Student: Which surface does this minibinder cover? The target is a lipoyl-binding domain-containing protein from Roseobacteraceae.

Target sequence: MQTKRSQKAGGFTAMKEHVYITGTGERVRERGGLVEVGLSPEAQVALGDLLHFQSLKVGDRVKEGDRLFVVEGNLTAAEFYSPVDGYIDSVTGDPKISDWLVTLKPREM

Starting binder: SPAPMDYKYLYEFITADGERLRVRAPTSAEAARRVAGHDIVRVRVLTRDGEWRDLPPMMWAPAR

Tutor: It covers the target's strands and turn from V70 to Y81, the neighbouring strand around H52, and the helix carrying A43 and A46. All structures and outcomes here are computed, not measured, so real binding may differ. Each mutant is compared with the template, the best binder so far.

Student: Binder Y7 grazes target E72. Is binding predicted to survive Y7F intact?

Tutor: No, it weakens, and the pose becomes uncertain. Only a hydroxyl is removed, and that faint contact hardly explains the result.

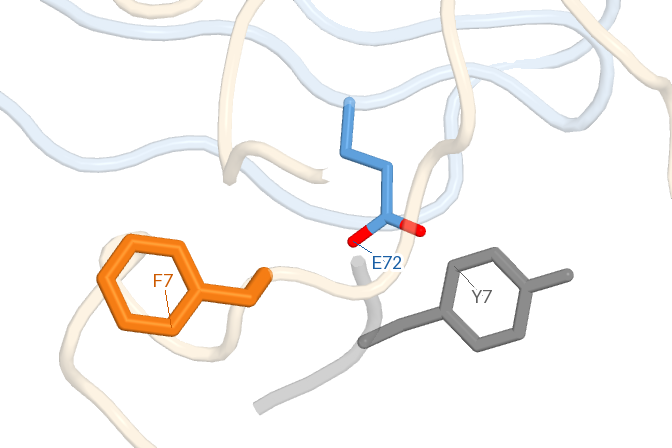
Y7F near target E72, overlaid on the template's pose, with the old side chain gray, the new orange and target residues blue. These views use one predicted model apiece and draw its polar contacts as dashes; the text counts only contacts that most of the models share.

Student: Binder P26 brushes target A77, and R64 has no steady partner. Would you expect P26A+R64H to destabilise the complex?

Tutor: No, stability likely stays the same. Both positions keep their marginal roles, which may explain the tolerance. The template is unchanged.

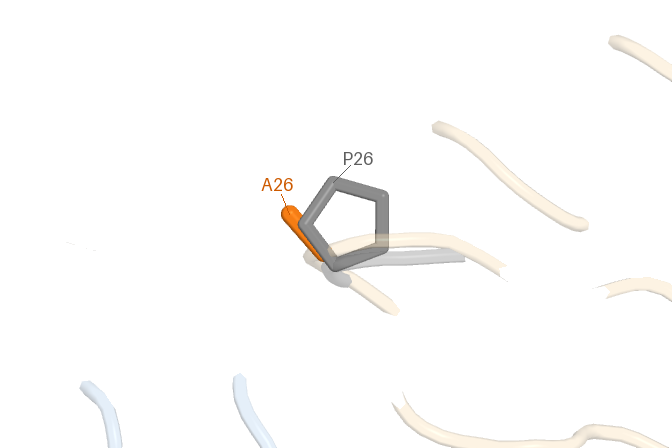
P26A, with no target residue close enough to show.

Student: Binder R48 rests on target L51 and forms a salt bridge with E72. Is R48K predicted to at least match the template?

Tutor: No, it falls short. Lysine only skims target L51 and N74, and the bridge disappears. Arginine's reach and forked tip probably matter beyond its charge.

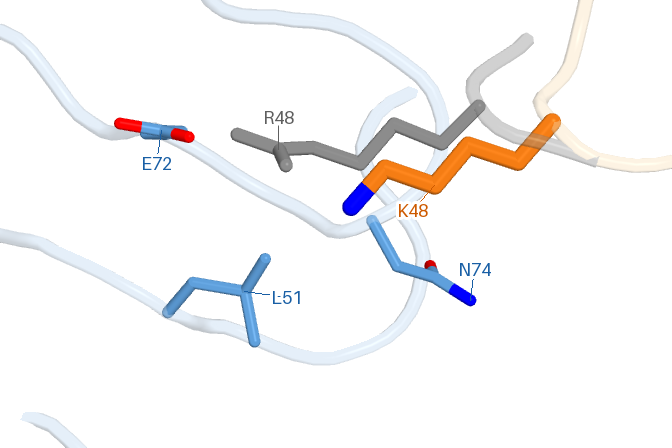
R48K with target L51, E72 and N74.

Student: Binder P62 lightly touches target T24. Which way does P62I move predicted binding?

Tutor: Neither way, so the template stays. Isoleucine just grazes target T24 and Y81, apparently burying little.

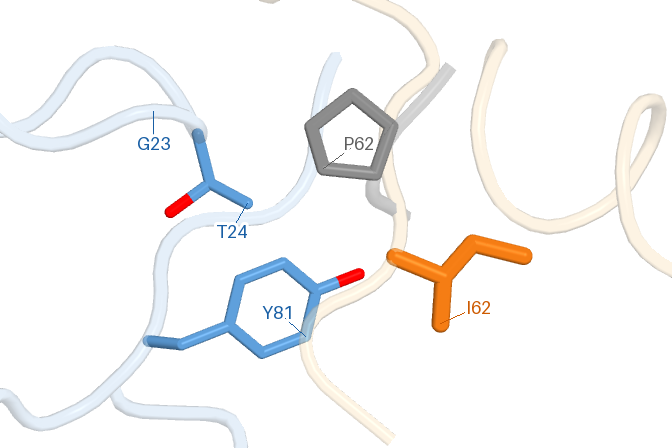
P62I with target G23, T24 and Y81.

Student: Binder R33 forms a salt bridge with target E79, though near the like-charged R67. Does modelled binding survive R33L?

Tutor: No, it weakens, with no reliable pose. Leucine cannot pair with E79, suggesting that this attraction outweighs the nearby repulsion.

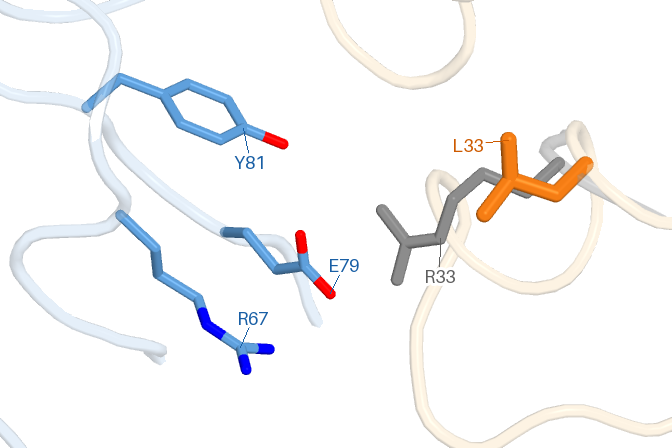
R33L with target R67, E79 and Y81.

Student: Binder Y9 hydrogen-bonds to target E72 and the G73 backbone, and lies against L75 and T76. Would you expect Y9P+R33Q, which also replaces that E79 partner, to destabilise the complex?

Tutor: Yes, it is likely much destabilised, and its arrangement is uncertain. Proline lacks the ring and hydroxyl and suits strands poorly, while glutamine lacks the charge. Both could contribute.

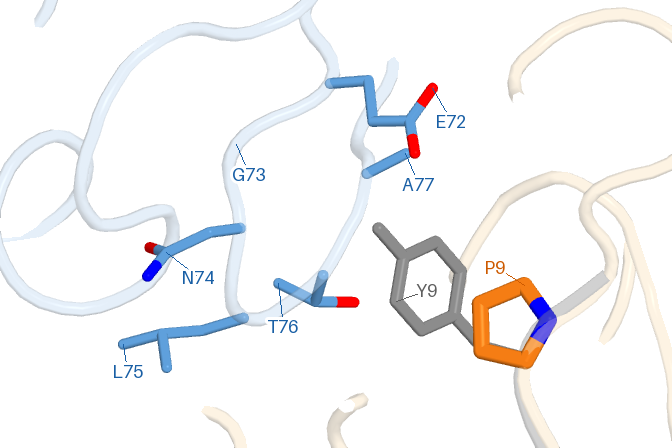
Y9P overlaid on the template's pose, with target residues E72 through A77.

Student: Binder A29 sits against target E79. Does A29N clear the template's bar in the predictions?

Tutor: Yes, and far surpasses it, becoming the template. Asparagine keeps that contact and hydrogen-bonds to the target's E79 backbone and to Y81. Its short amide seems well placed to satisfy both polar groups.

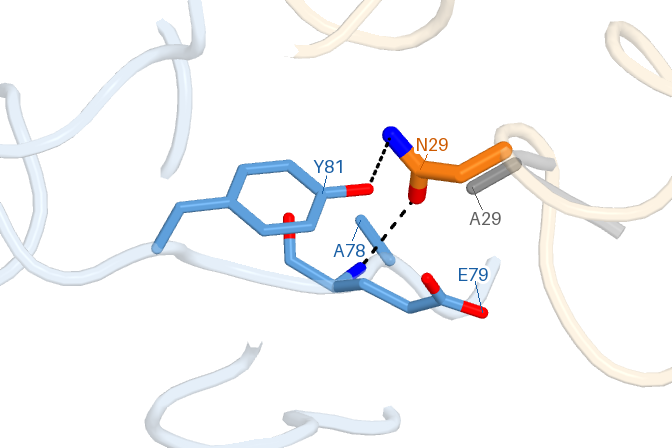
A29N with target A78, E79 and Y81.

Student: Binder M59 nestles among target A43, A46, L47 and A78. Where does N29A+M59F, also replacing that bonded asparagine, send predicted binding?

Tutor: Downward. Phenylalanine adds contacts with target T76 and F80, but both hydrogen bonds from position 29 vanish. Their loss plausibly explains the decline, leaving phenylalanine's own effect unknown.

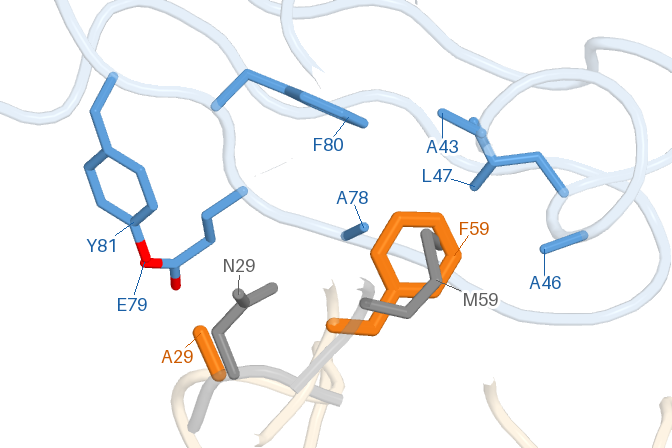
N29A+M59F with target A43, A46, L47 and A78 through Y81.

Student: Binder P2 has no steady contact, while M58 touches target T24, G25, E42 and A43. Does predicted binding survive P2L+M58A?

Tutor: Yes, and it improves, giving a new template. Leucine settles against target Q54, S55, L56, R67 and F69, while alanine keeps only T24. Binder R64 also gains a salt bridge to target E64. Burying leucine may help, but the mutations' effects cannot be separated.

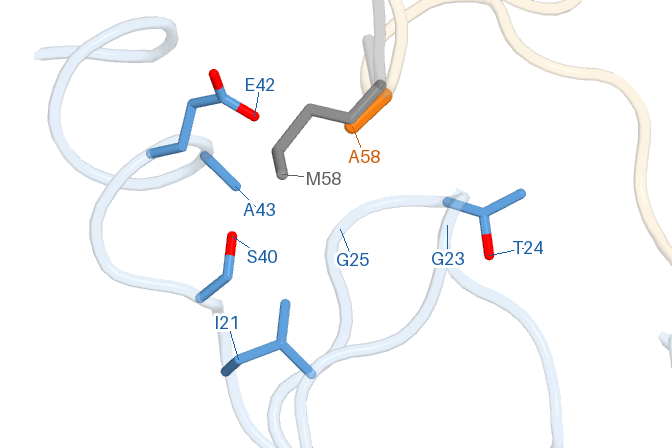
M58A with target residues including T24, G25, E42 and A43.

Student: Binder V45 leans on target T76, and R64 now has that bridge. Would you expect V45A+R64G to destabilise the complex?

Tutor: Yes, likely by a lot. Alanine scarcely reaches T76, and glycine loses the bridge. Either loss could matter, although R64 had no steady partner when it was replaced earlier.

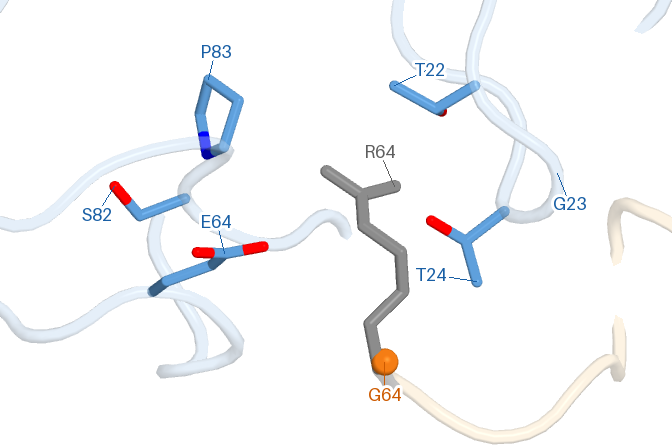
R64G with target residues including T24, E64 and S82.

Student: Binder A61 skims target G23 and T24, and P62 skims T24. Is A61G+P62Y expected to clear the bar?

Tutor: No, it falls short. Neither new residue holds a contact, and the bridge to target E64 goes. Perhaps the binder's tail becomes too flexible.

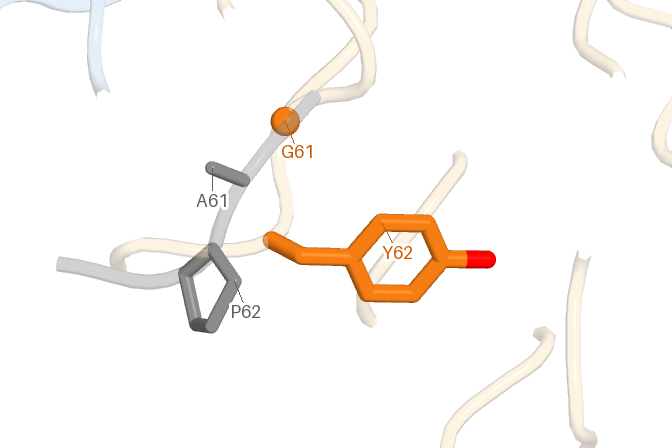
A61G+P62Y, with the old binder overlaid on the new pose and no target residue close enough to show.

Student: Binder A58 touches target T24, and A61 still skims G23 and T24. What direction is predicted for A58Y+A61L?

Tutor: Steeply downward. Tyrosine hydrogen-bonds to the backbone of target E42 and A43, while leucine just brushes G23. The contacts don't explain so large a drop, though the added bulk may strain the tail.

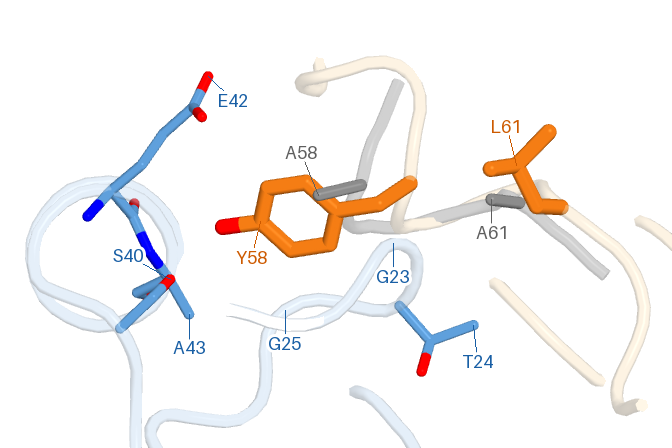
A58Y+A61L with target residues including G23, T24, E42 and A43.

Student: Binder M5 lies on target H52, V70 and E72, and A63 on Y81. Does modelled binding survive M5F+A63P?

Tutor: Yes, and it improves, so this becomes the template. Phenylalanine adds target Q54 and V71, proline adds G65, and binder L2 gains a backbone hydrogen bond with target R67. A flat ring may cover the strands better, and proline may steady the tail, but neither is tested alone.

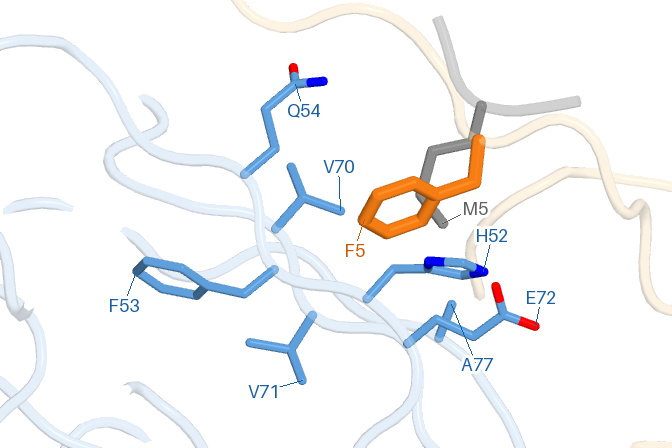
M5F with target residues including H52, Q54, V70, V71 and E72.

Student: Binder R48 still pairs with target E72. Would you expect R48S to destabilise the complex?

Tutor: Yes, likely severely. Serine makes no steady contact, and the binder adopts a different pose. As with lysine, losing the bridge seems costly.

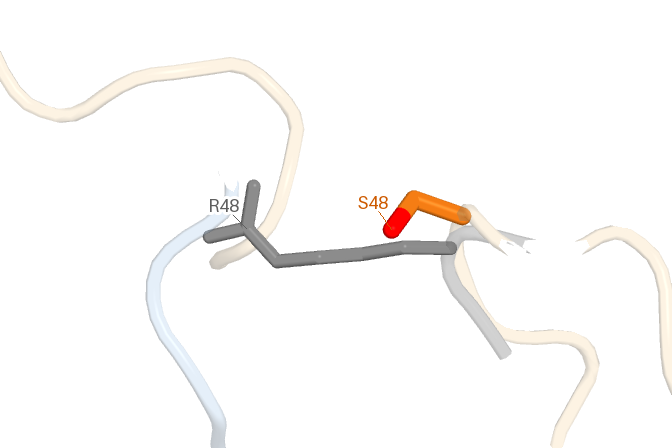
R48S, with the old binder overlaid on the new pose and no target residue close enough to show.

Student: Binder R53 rests against target L75. Does R53L meet the bar, as predicted?

Tutor: Yes, it roughly matches the template, which stays. Leucine keeps the contact, suggesting that L75 needs nonpolar carbon here more than charge.

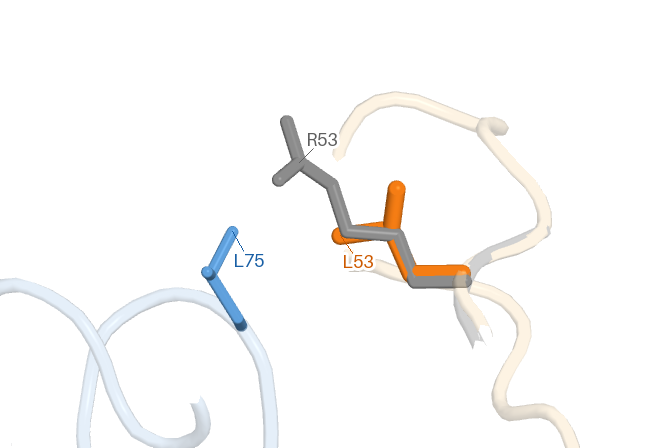
R53L with target L75.

Student: Binder N29 bonds to target E79 and Y81, and L55 touches T76. Which way does predicted binding go with N29F+L55S?

Tutor: Far downward, with no trustworthy pose. Phenylalanine cannot make the amide's hydrogen bonds, and serine offers little nonpolar surface. Either could be responsible.

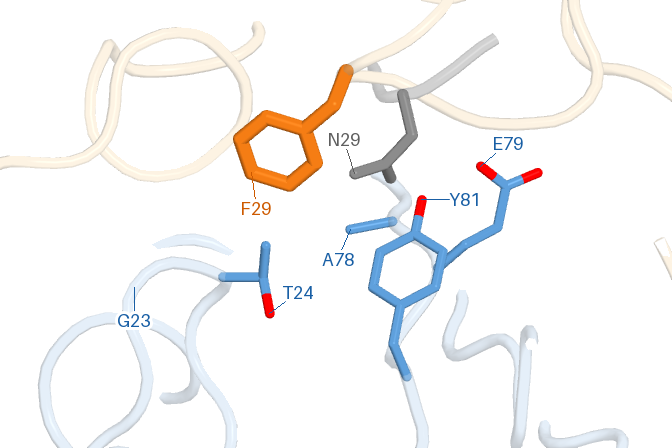
N29F with target G23, T24, A78, E79 and Y81.

Student: Binder F5 covers target H52, Q54 and V70 through E72, while Y9 bonds to E72 and G73. Is binding predicted to survive F5W+Y9S?

Tutor: No, it weakens. Tryptophan trades target Q54 for A77, serine makes no steady contact, and binder L2 and A3 lose backbone hydrogen bonds. Losing tyrosine is a plausible cause, but the larger ring may also displace the binder's N-terminus.

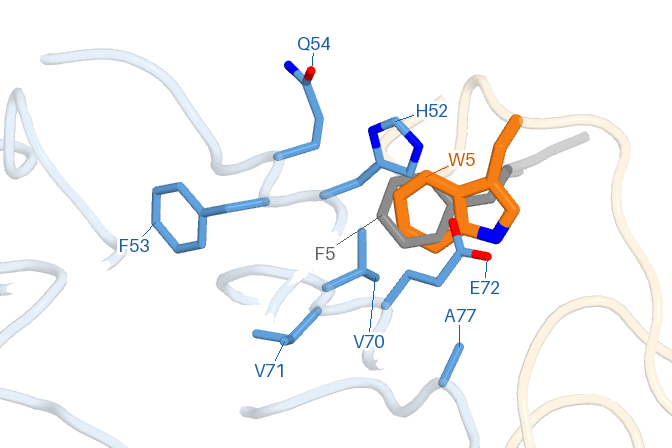
F5W with target residues including H52, Q54, V70, E72 and A77.

Student: Binder L2 contacts target Q54 through L56, R67, F69 and V70. Binder T27 lies along target A77 through E79, hydrogen-bonding to E79. Would you expect L2Y+T27M to destabilise the complex?

Tutor: Yes, it is likely greatly destabilised. The pose shifts, tyrosine only grazes target L56 and R67, and methionine loses contact. Tyrosine may be too bulky, and methionine lacks threonine's hydroxyl, but their shares are unknown.

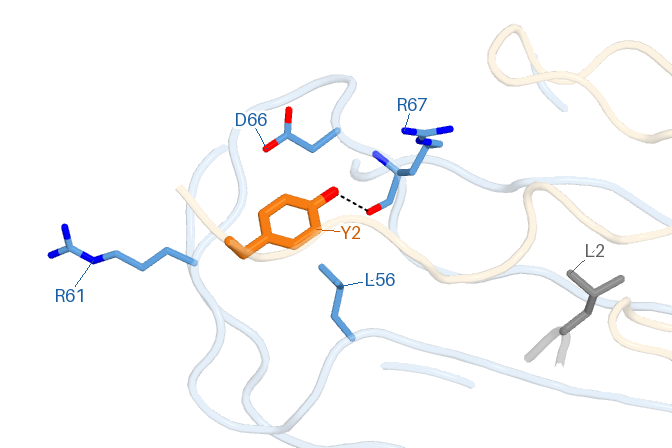
L2Y near target L56, R61, D66 and R67, with the old binder overlaid on the new pose.

Student: Which design comes out best overall?

Tutor: The one carrying P2L+M5F+A29N+M58A+A63P. It has a confidently modelled interface and is predicted to bind far better than the start.

Final binder: SLAPFDYKYLYEFITADGERLRVRAPTSNEAARRVAGHDIVRVRVLTRDGEWRDLPPAMWAPPR

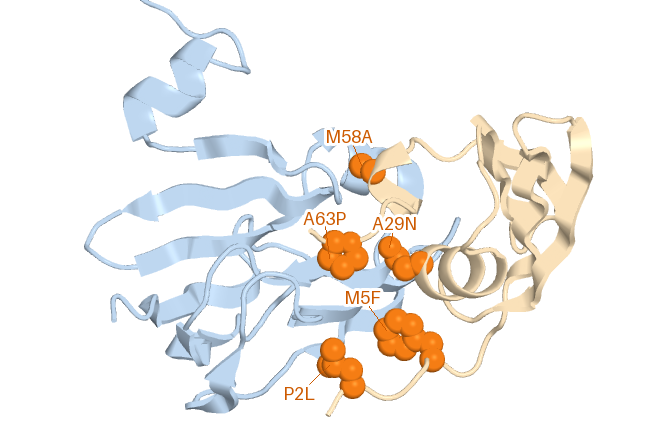
The final complex, with the target pale blue, the binder pale orange and side chains that differ from the start as orange spheres.

Student: So what does this target want from a binder?

Tutor: The predictions favor a polar core. The clearest evidence supports binder N29 hydrogen-bonding to target E79 and Y81, and binder arginines at 33 and 48 pairing with target E79 and E72. Binder Y9 and T27 also bond to those glutamates and seem worth keeping, though they change only alongside other mutations.

Around that core, the predictions favor nonpolar cover, again judged from paired mutations: binder L2 and F5 on the strands around target Q54 and V70, V45 and L55 on target T76, M59 against the target helix, and P63 beside target Y81. Binder positions 53 and 62 each tolerate an aliphatic replacement.

The predictions argue against removing the core's hydrogen bonds or salt bridges, even by swapping R48 for lysine, and against Y7F. They also suggest caution with glycine or added bulk in the binder's tail, where new contacts need not mean better predicted binding.